User: The target is a tRNA-specific adenosine deaminase from the PVC group: MNLPNHEHFMDLALREADRAASAGEVPAGCIIINTAPHRDMPVGAVIGRAHNQTELLKDPTAHAEILAITQAASALGDWRLTDTILYVTKEPCPMCAGGIILGRIPTVVYGVPDPKRGGALSVFNILDHPNLNHRCEVITGVMEQQCRDILQSFFRERRTKHTPNPDGNQQTDTRNQND

The starting design is a 94-residue minibinder: MKKVEEHFKKRLKELKEKFKGRGVILSAEITQQYNKVKKAIVATVFIDYAYLNKKGELQFQAVDFDFPESEEEKGLKLIDKGFDKITKRLEKEL

Structure prediction before any mutation:
Amino acid sequence: MNLPNHEHFMDLALREADRAASAGEVPAGCIIINTAPHRDMPVGAVIGRAHNQTELLKDPTAHAEILAITQAASALGDWRLTDTILYVTKEPCPMCAGGIILGRIPTVVYGVPDPKRGGALSVFNILDHPNLNHRCEVITGVMEQQCRDILQSFFRERRTKHTPNPDGNQQTDTRNQND
Amino acid sequence: MKKVEEHFKKRLKELKEKFKGRGVILSAEITQQYNKVKKAIVATVFIDYAYLNKKGELQFQAVDFDFPESEEEKGLKLIDKGFDKITKRLEKEL
């Protein structure tokens, strides 16, 4: 299969991440494409396109991946996403990795690893675990620096504008703002 | 947004007809979402397209842009600019 330009679709995911940042959300973006014809949708059709919306929807599960999976399933008329590629700017967390497995998505492409919460490689190996009934091909590092930069810029900017730390750590942000 | 949506559909139909039979794959949509930082509903236009260039290489391209829903004239201008950009690229590369 000579396939989609991974950088093109990761760039689209980055545009979604930028939309998240512009709306005050953690900048994670996700694109899902079709890899086989389905009805009037050709190969390479974008069937899922989402960004993080946990603040907007007041929903801790409203991650870019979960929202895009729901969109793709609706577009295909099936919860099984067996002829798809999922592109996400940040390594899926364990919840999203589980959703990808449940959706039978065969290929996952991500940009930047998540050393604290990564469910694909960094903390857990959910996407390629031998005891699960589905395993993904995982491609990492696509546009990694750009994916890293958007996250770093978002968190740096919020700290310099005195935005409260969502973790609720009371030792750091209030006392350090005047130093 | 009714005026913007009608114009978008018109331009999409015109683009599809202009390149009918030339192997262009095209997908386009408008979405709307509240942006709490801007305190406004923001419309986003997505136009994704694919084609074989003169060398026979598969190309994927995208044009997308945002505008506040309240700024319909800005939306109309951006729609024309986006579709004109796509037309120029396809005329050059097909």

Where does it sit?

Reply: Three binder strands and a loop lie against the target's helical residues His8, Phe9, Arg15, Arg19, Ala23 and Leu56, its strand residues Arg49 and His51, and its loop residues Pro42 and Gln53. All structures and binding effects here are computed estimates that only experiments could confirm.

User: Binder Gln33 hydrogen-bonds to target His51 and Gln53, Phe46 rests on target Arg19 and Arg49, and Asp48 forms a salt bridge with that Arg49. Rate p.Gln33Leu + p.Phe46Gln + p.Asp48Phe as positive, negative, or null for affinity.

Reply: Strongly negative, the prediction says. No reliable bound arrangement emerges. Lost polar pairing and aromatic packing could each contribute.

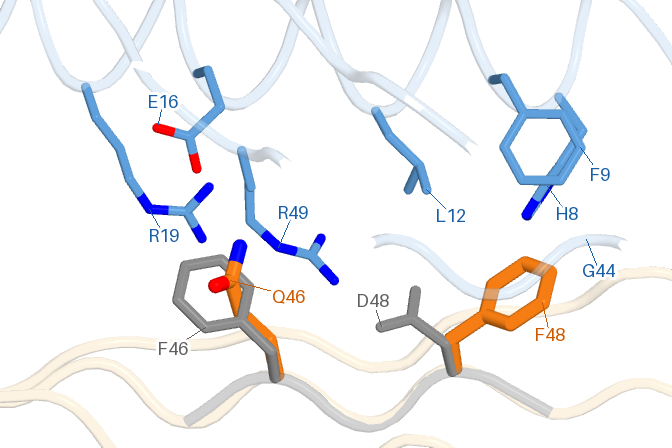
The replacements p.Phe46Gln + p.Asp48Phe are overlaid on the earlier pose near target Arg19 and Arg49, with old side chains gray, new ones orange and target residues blue. Dashes in these pictures mark polar contacts in a single prediction; the text counts only contacts that most of the models share.

User: Binder Asn35 lies against target Ala23. In the model, does p.Asn35Gly tighten or loosen the complex?

Reply: It loosens the modelled complex greatly, leaving the binder's placement uncertain. Glycine removes the side chain and may make the first strand too flexible.

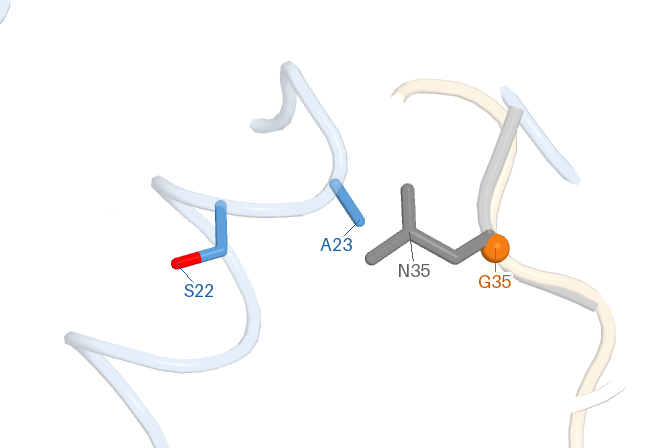
The p.Asn35Gly site is shown beside target Ser22 and Ala23.

User: Binder Asp48 pairs with target Arg49, Phe60 sits on target His8 and Phe9, and Phe65 grazes target Arg19. Is p.Asp48Glu + p.Phe60Tyr + p.Phe65Val harmful or helpful?

Reply: Very harmful, apparently, with no dependable complex predicted. Even conservative replacements may spoil a close fit, but these effects cannot be separated.

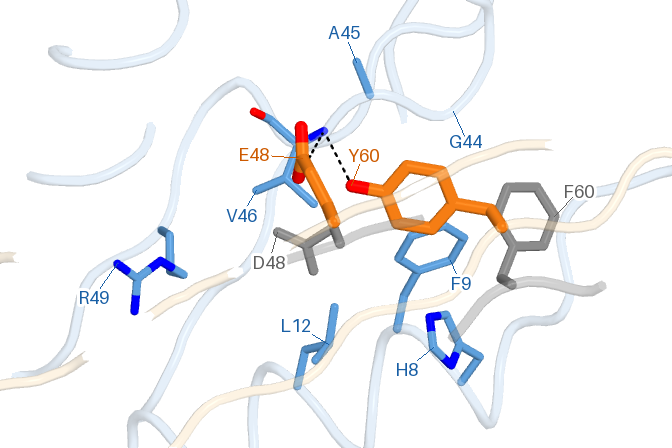
The replacements p.Asp48Glu + p.Phe60Tyr appear with target His8, Phe9 and Arg49.

User: Back at binder Asn35, next to target Ala23, is p.Asn35Arg better, worse, or the same for binding as the parent sequence, meaning the best design so far?

Reply: Far worse, by prediction, and without a settled position. Arginine may be too long here, or be repelled by nearby target Arg19.

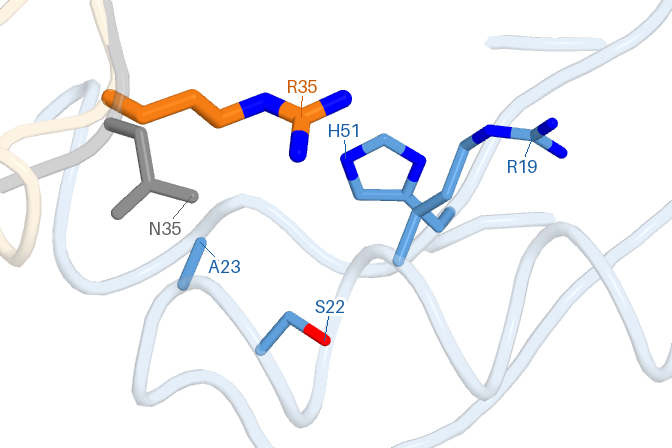
An overlay on the earlier pose shows p.Asn35Arg near target Arg19 and Ala23.

User: Binder Thr44, on the second strand, just reaches target Arg19. Is p.Thr44Glu positive, negative, or null for affinity?

Reply: Most likely very negative, as the model finds no convincing complex. An acid beside arginine looks attractive, so the contacts don't explain this. Threonine's preference for strands may matter.

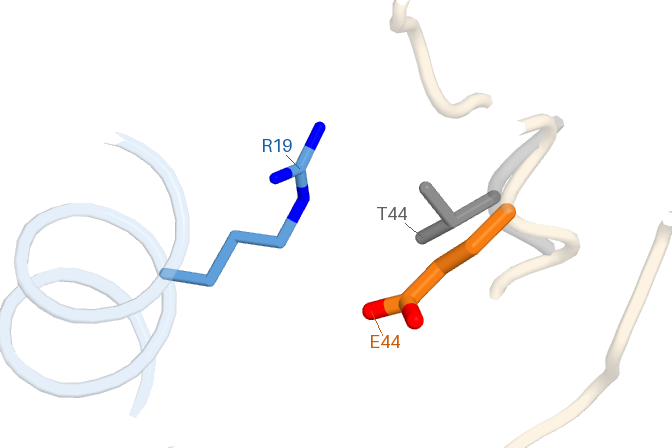
An overlay on the earlier pose shows p.Thr44Glu beside target Arg19.

User: On the same strand, binder Phe46 leans on target Arg19 and Arg49. Does p.Phe46Tyr tighten or loosen the complex?

Reply: It tightens the modelled complex greatly, and this design becomes the parent sequence. Tyr46 lies against target Glu16 and Arg49 and hydrogen-bonds to that Glu16. The added hydroxyl probably supplies a polar anchor while the ring preserves packing.

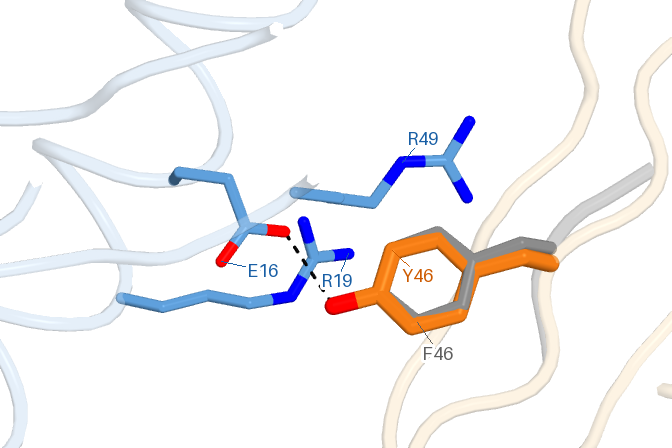
The p.Phe46Tyr site is shown among target Glu16, Arg19 and Arg49.

User: Binder Asp64, on the third strand, forms salt bridges with target Arg15 and Arg19. Is p.Asp64Trp harmful or helpful?

Reply: Very harmful to predicted binding, with no clear docking position. A bulky, neutral ring presumably cannot stand in for an acid between arginines.

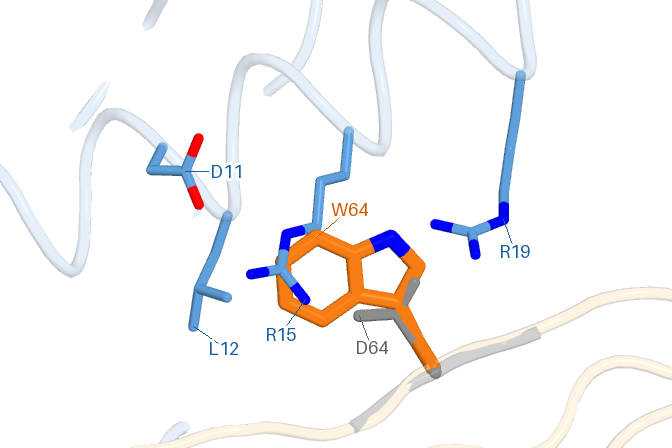
The p.Asp64Trp variant is laid onto the earlier pose near target Arg15 and Arg19.

User: Binder Asp66 also makes a salt bridge with target Arg19. Is p.Asp66Glu better, worse, or the same as the parent sequence?

Reply: Worse, in the prediction. Glu66 only brushes target Arg19, and the bridge is gone. Since the charge is unchanged, the extra length probably misplaces the carboxylate.

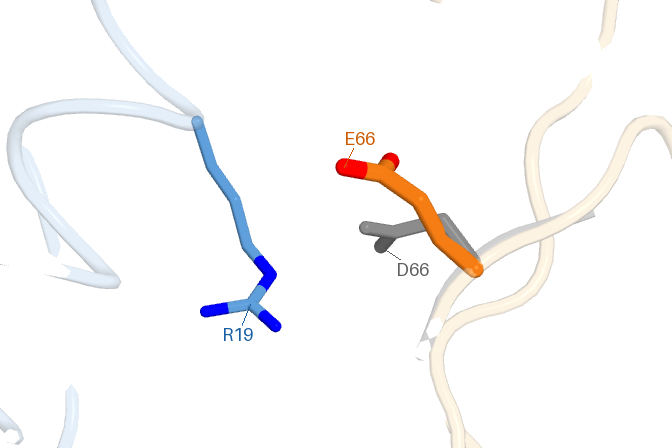
The p.Asp66Glu site appears beside target Arg19.

User: Binder Gln33 bonds to target His51 and Gln53, Val37 touches target Ala23, and Tyr46 bonds to target Glu16. Rate p.Gln33Ile + p.Val37Gln + p.Tyr46Leu for affinity.

Reply: Strongly negative, most likely; the computed placement is unreliable. Isoleucine and leucine side chains cannot make those hydrogen bonds, though the loop replacement at 37 may also contribute.

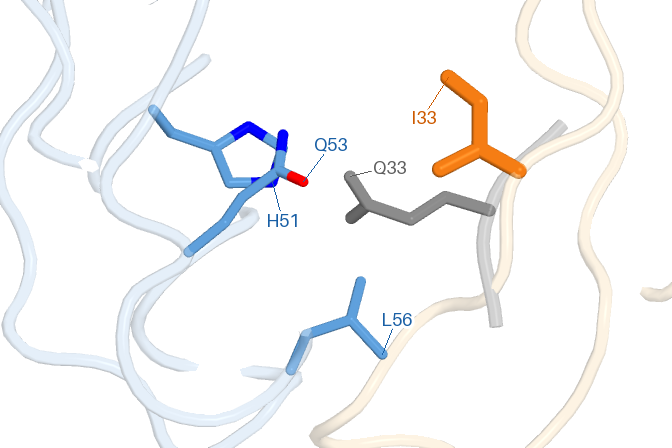
An overlay on the earlier pose shows p.Gln33Ile with target His51, Gln53 and Leu56.

User: Does p.Asp64Pro, at the binder acid paired with target Arg15 and Arg19, tighten or loosen the complex?

Reply: It loosens the modelled complex severely, and no trustworthy arrangement remains. Proline can distort a strand, but tryptophan also fares badly here, suggesting the lost charge as a shared cause.

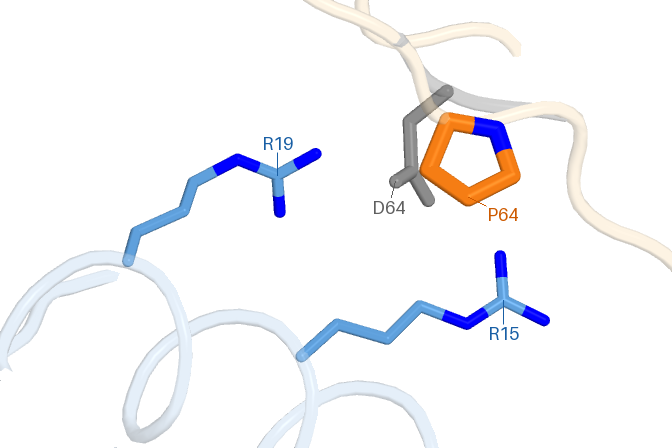
The p.Asp64Pro variant is laid onto the earlier pose beside target Arg15 and Arg19.

User: Binder Ile25 rests on target Pro42, Asn35 meets target Ala23, and Lys36 skims target Ala23 and Glu55. Is p.Ile25Val + p.Asn35Tyr + p.Lys36Gly harmful or helpful?

Reply: Very harmful, according to the model. Val25 and Tyr35 keep the same partners, but Gly36 has no lasting contact, and binder Gln33 loses its hydrogen bond to target Gln53. Added bulk or a looser loop may shift the first strand.

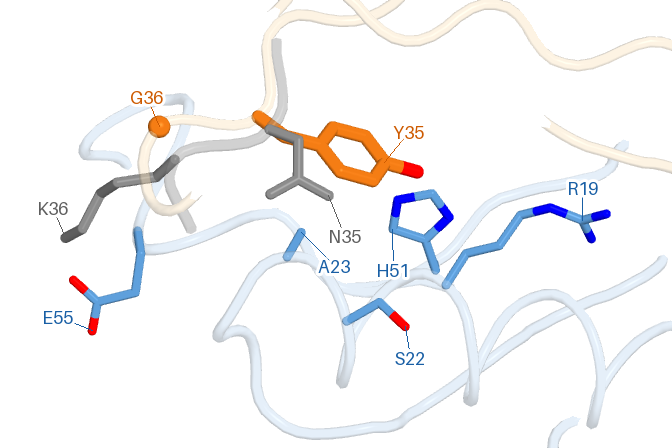
The replacements p.Asn35Tyr + p.Lys36Gly appear near target Ala23, His51 and Glu55.

User: Binder Gln61 has only glancing contact with target His8. Is p.Gln61Phe better, worse, or the same?

Reply: About the same in predicted binding, so the parent sequence stays. Phe61 is equally peripheral to target His8, which probably leaves the ring little to pack against.

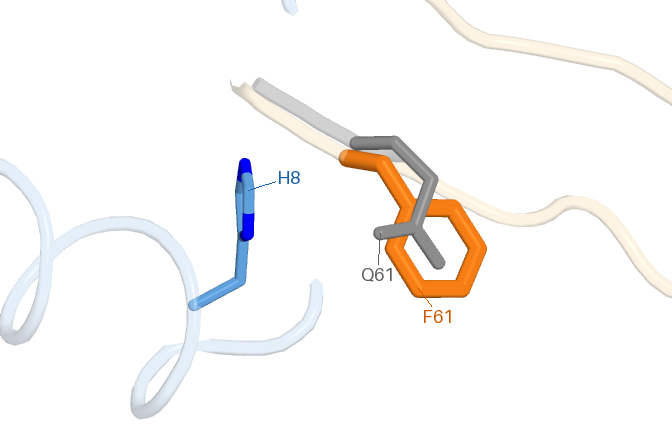
The p.Gln61Phe site is shown with target His8.

User: Binder Ile25 sits against target Pro42. Rate p.Ile25Ala as positive, negative, or null.

Reply: Null, most likely, for computed affinity, and Ile25 is kept. Ala25 hardly reaches target Pro42, suggesting that this contact contributes little.

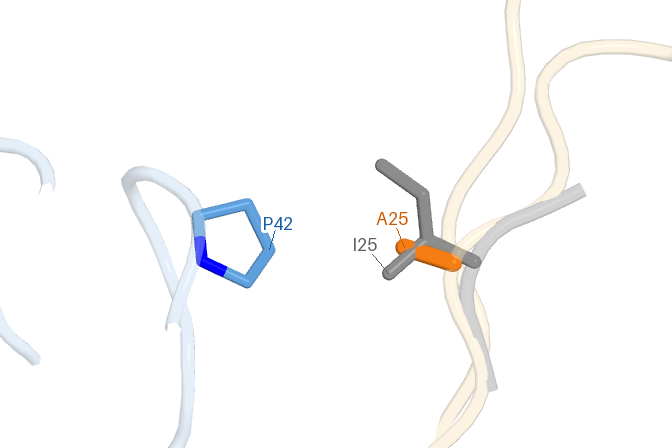
The p.Ile25Ala site is shown with target Pro42.

User: Binder Ile25 meets target Pro42, Gln33 bonds to target His51 and Gln53, and Tyr46 bonds to target Glu16. Does p.Ile25Phe + p.Gln33Thr + p.Tyr46Asp tighten or loosen the complex?

Reply: It loosens it greatly in the model, which cannot place the binder with confidence. Asp46 may repel target Glu16 and Thr33 may fall short of glutamine's partners, but neither effect is isolated.

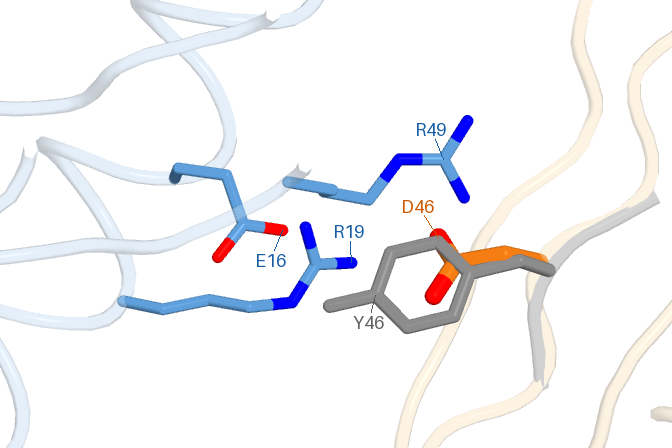
An overlay on the earlier pose shows p.Tyr46Asp among target Glu16, Arg19 and Arg49.

User: Binder Val37 touches target Ala23, Phe60 nestles against target His8, Phe9 and Gly44, and Asp66 pairs with target Arg19. Is p.Val37Glu + p.Phe60Val + p.Asp66Asn harmful or helpful?

Reply: Very harmful, apparently; the predicted complex is poorly defined. The design puts charge at a nonpolar contact, removes a ring and neutralizes an acid, any of which could be responsible.

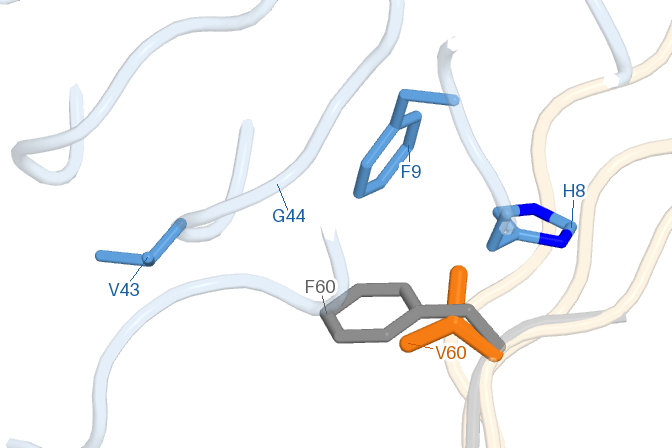
An overlay on the earlier pose shows p.Phe60Val near target His8, Phe9 and Gly44.

User: Binder Lys36, in the loop, lightly contacts target Ala23 and Glu55. Is p.Lys36Arg better, worse, or the same as the parent sequence?

Reply: Better in predicted binding, and it is carried forward. Arg36 hydrogen-bonds to the backbone of target Ala23 and Gly24 and lies against target Glu55 and Leu56. Elsewhere, binder Phe60 gains contact with target Pro4. Lysine is also positive, so the benefit probably comes from arginine's broad, flat group of hydrogen-bond donors.

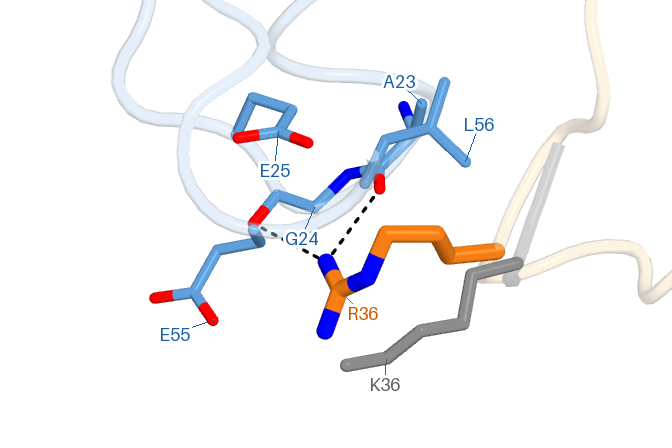
The p.Lys36Arg site appears with target Ala23, Gly24, Glu55 and Leu56.

User: Binder Lys9, in the first helix, and Gln59, on the third strand, have no persistent target contact, while Gln61 grazes target His8. Rate p.Lys9Glu + p.Gln59Ile + p.Gln61Arg for affinity.

Reply: Positive, by prediction, and all three join the parent sequence. Glu9 and Ile59 still make no regular contact, and Arg61 only skims target His8, so the contacts don't explain the gain. A steadier binder fold is one possibility.

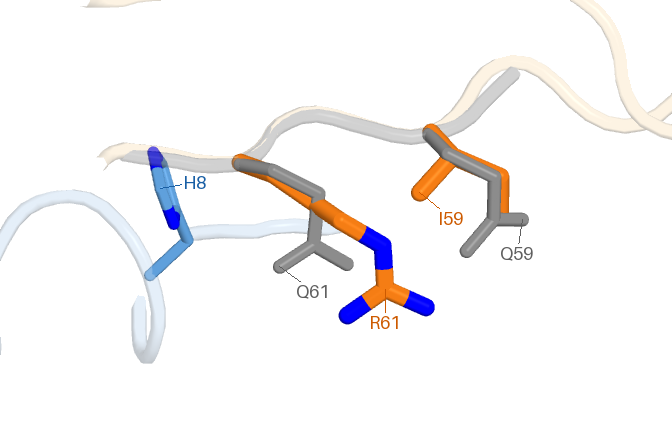
The replacements p.Gln59Ile + p.Gln61Arg are shown with target His8.

User: Binder Glu29 brushes target Arg49, Arg36 bonds to the backbone of target Ala23 and Gly24, and Arg61 skims target His8. Does p.Glu29Tyr + p.Arg36Asn + p.Arg61Val tighten or loosen the complex?

Reply: It loosens the modelled complex, so the parent sequence stands. Tyr29 gains a hydrogen bond to target Arg49, binder Ala62 meets target Leu12, and Val61 stays marginal. Asn36, however, scarcely reaches target Ala23 and Leu56, and losing arginine's backbone bonds may outweigh the gains.

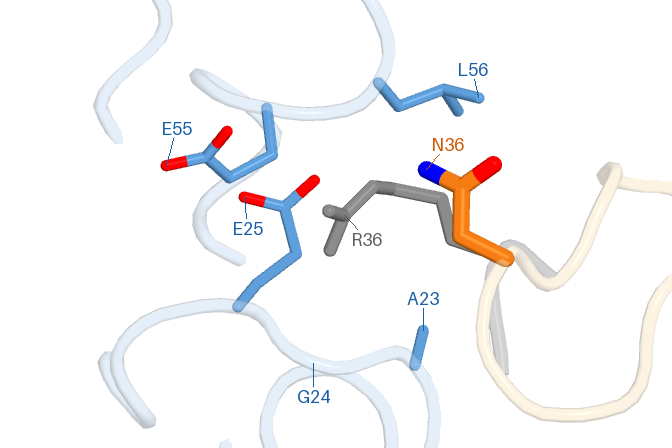
The p.Arg36Asn site appears with target Ala23, Gly24 and Leu56.

User: Which design is best overall?

Reply: The one carrying p.Lys9Glu + p.Lys36Arg + p.Phe46Tyr + p.Gln59Ile + p.Gln61Arg, which has a confidently modelled interface and is predicted to bind far better than the start: MKKVEEHFEKRLKELKEKFKGRGVILSAEITQQYNRVKKAIVATVYIDYAYLNKKGELIFRAVDFDFPESEEEKGLKLIDKGFDKITKRLEKEL

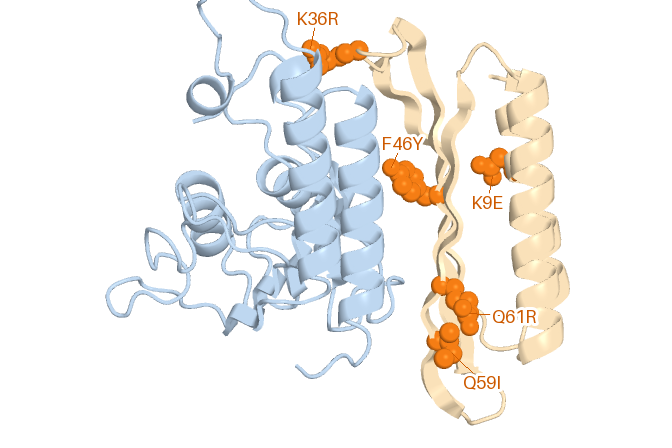
The whole final complex shows the target in pale blue and the binder in pale orange, with side chains that differ from the start as orange spheres.

User: What does this target want from a binder?

Reply: The predictions favor tyrosine at binder position 46, bonding to target Glu16, and arginine at 36, reaching the backbone of target Ala23 and Gly24. They also favor short acids facing the target's arginines: Asp64 for Arg15 and Arg19, and Asp66 for Arg19. Binder Asn35 and Thr44 are best retained.

Binder Gln33 bonds to target His51 and Gln53, Asp48 pairs with target Arg49, and Phe60 covers target His8 and Phe9. An amide, an acid and an aromatic ring seem suited to those places, though they change only alongside other replacements. Binder positions 25 and 61 look more tolerant.

The predictions argue against removing the acid at 64, lengthening the one at 66, putting glycine or arginine at 35, or adding glutamate at 44 simply because a target arginine is nearby.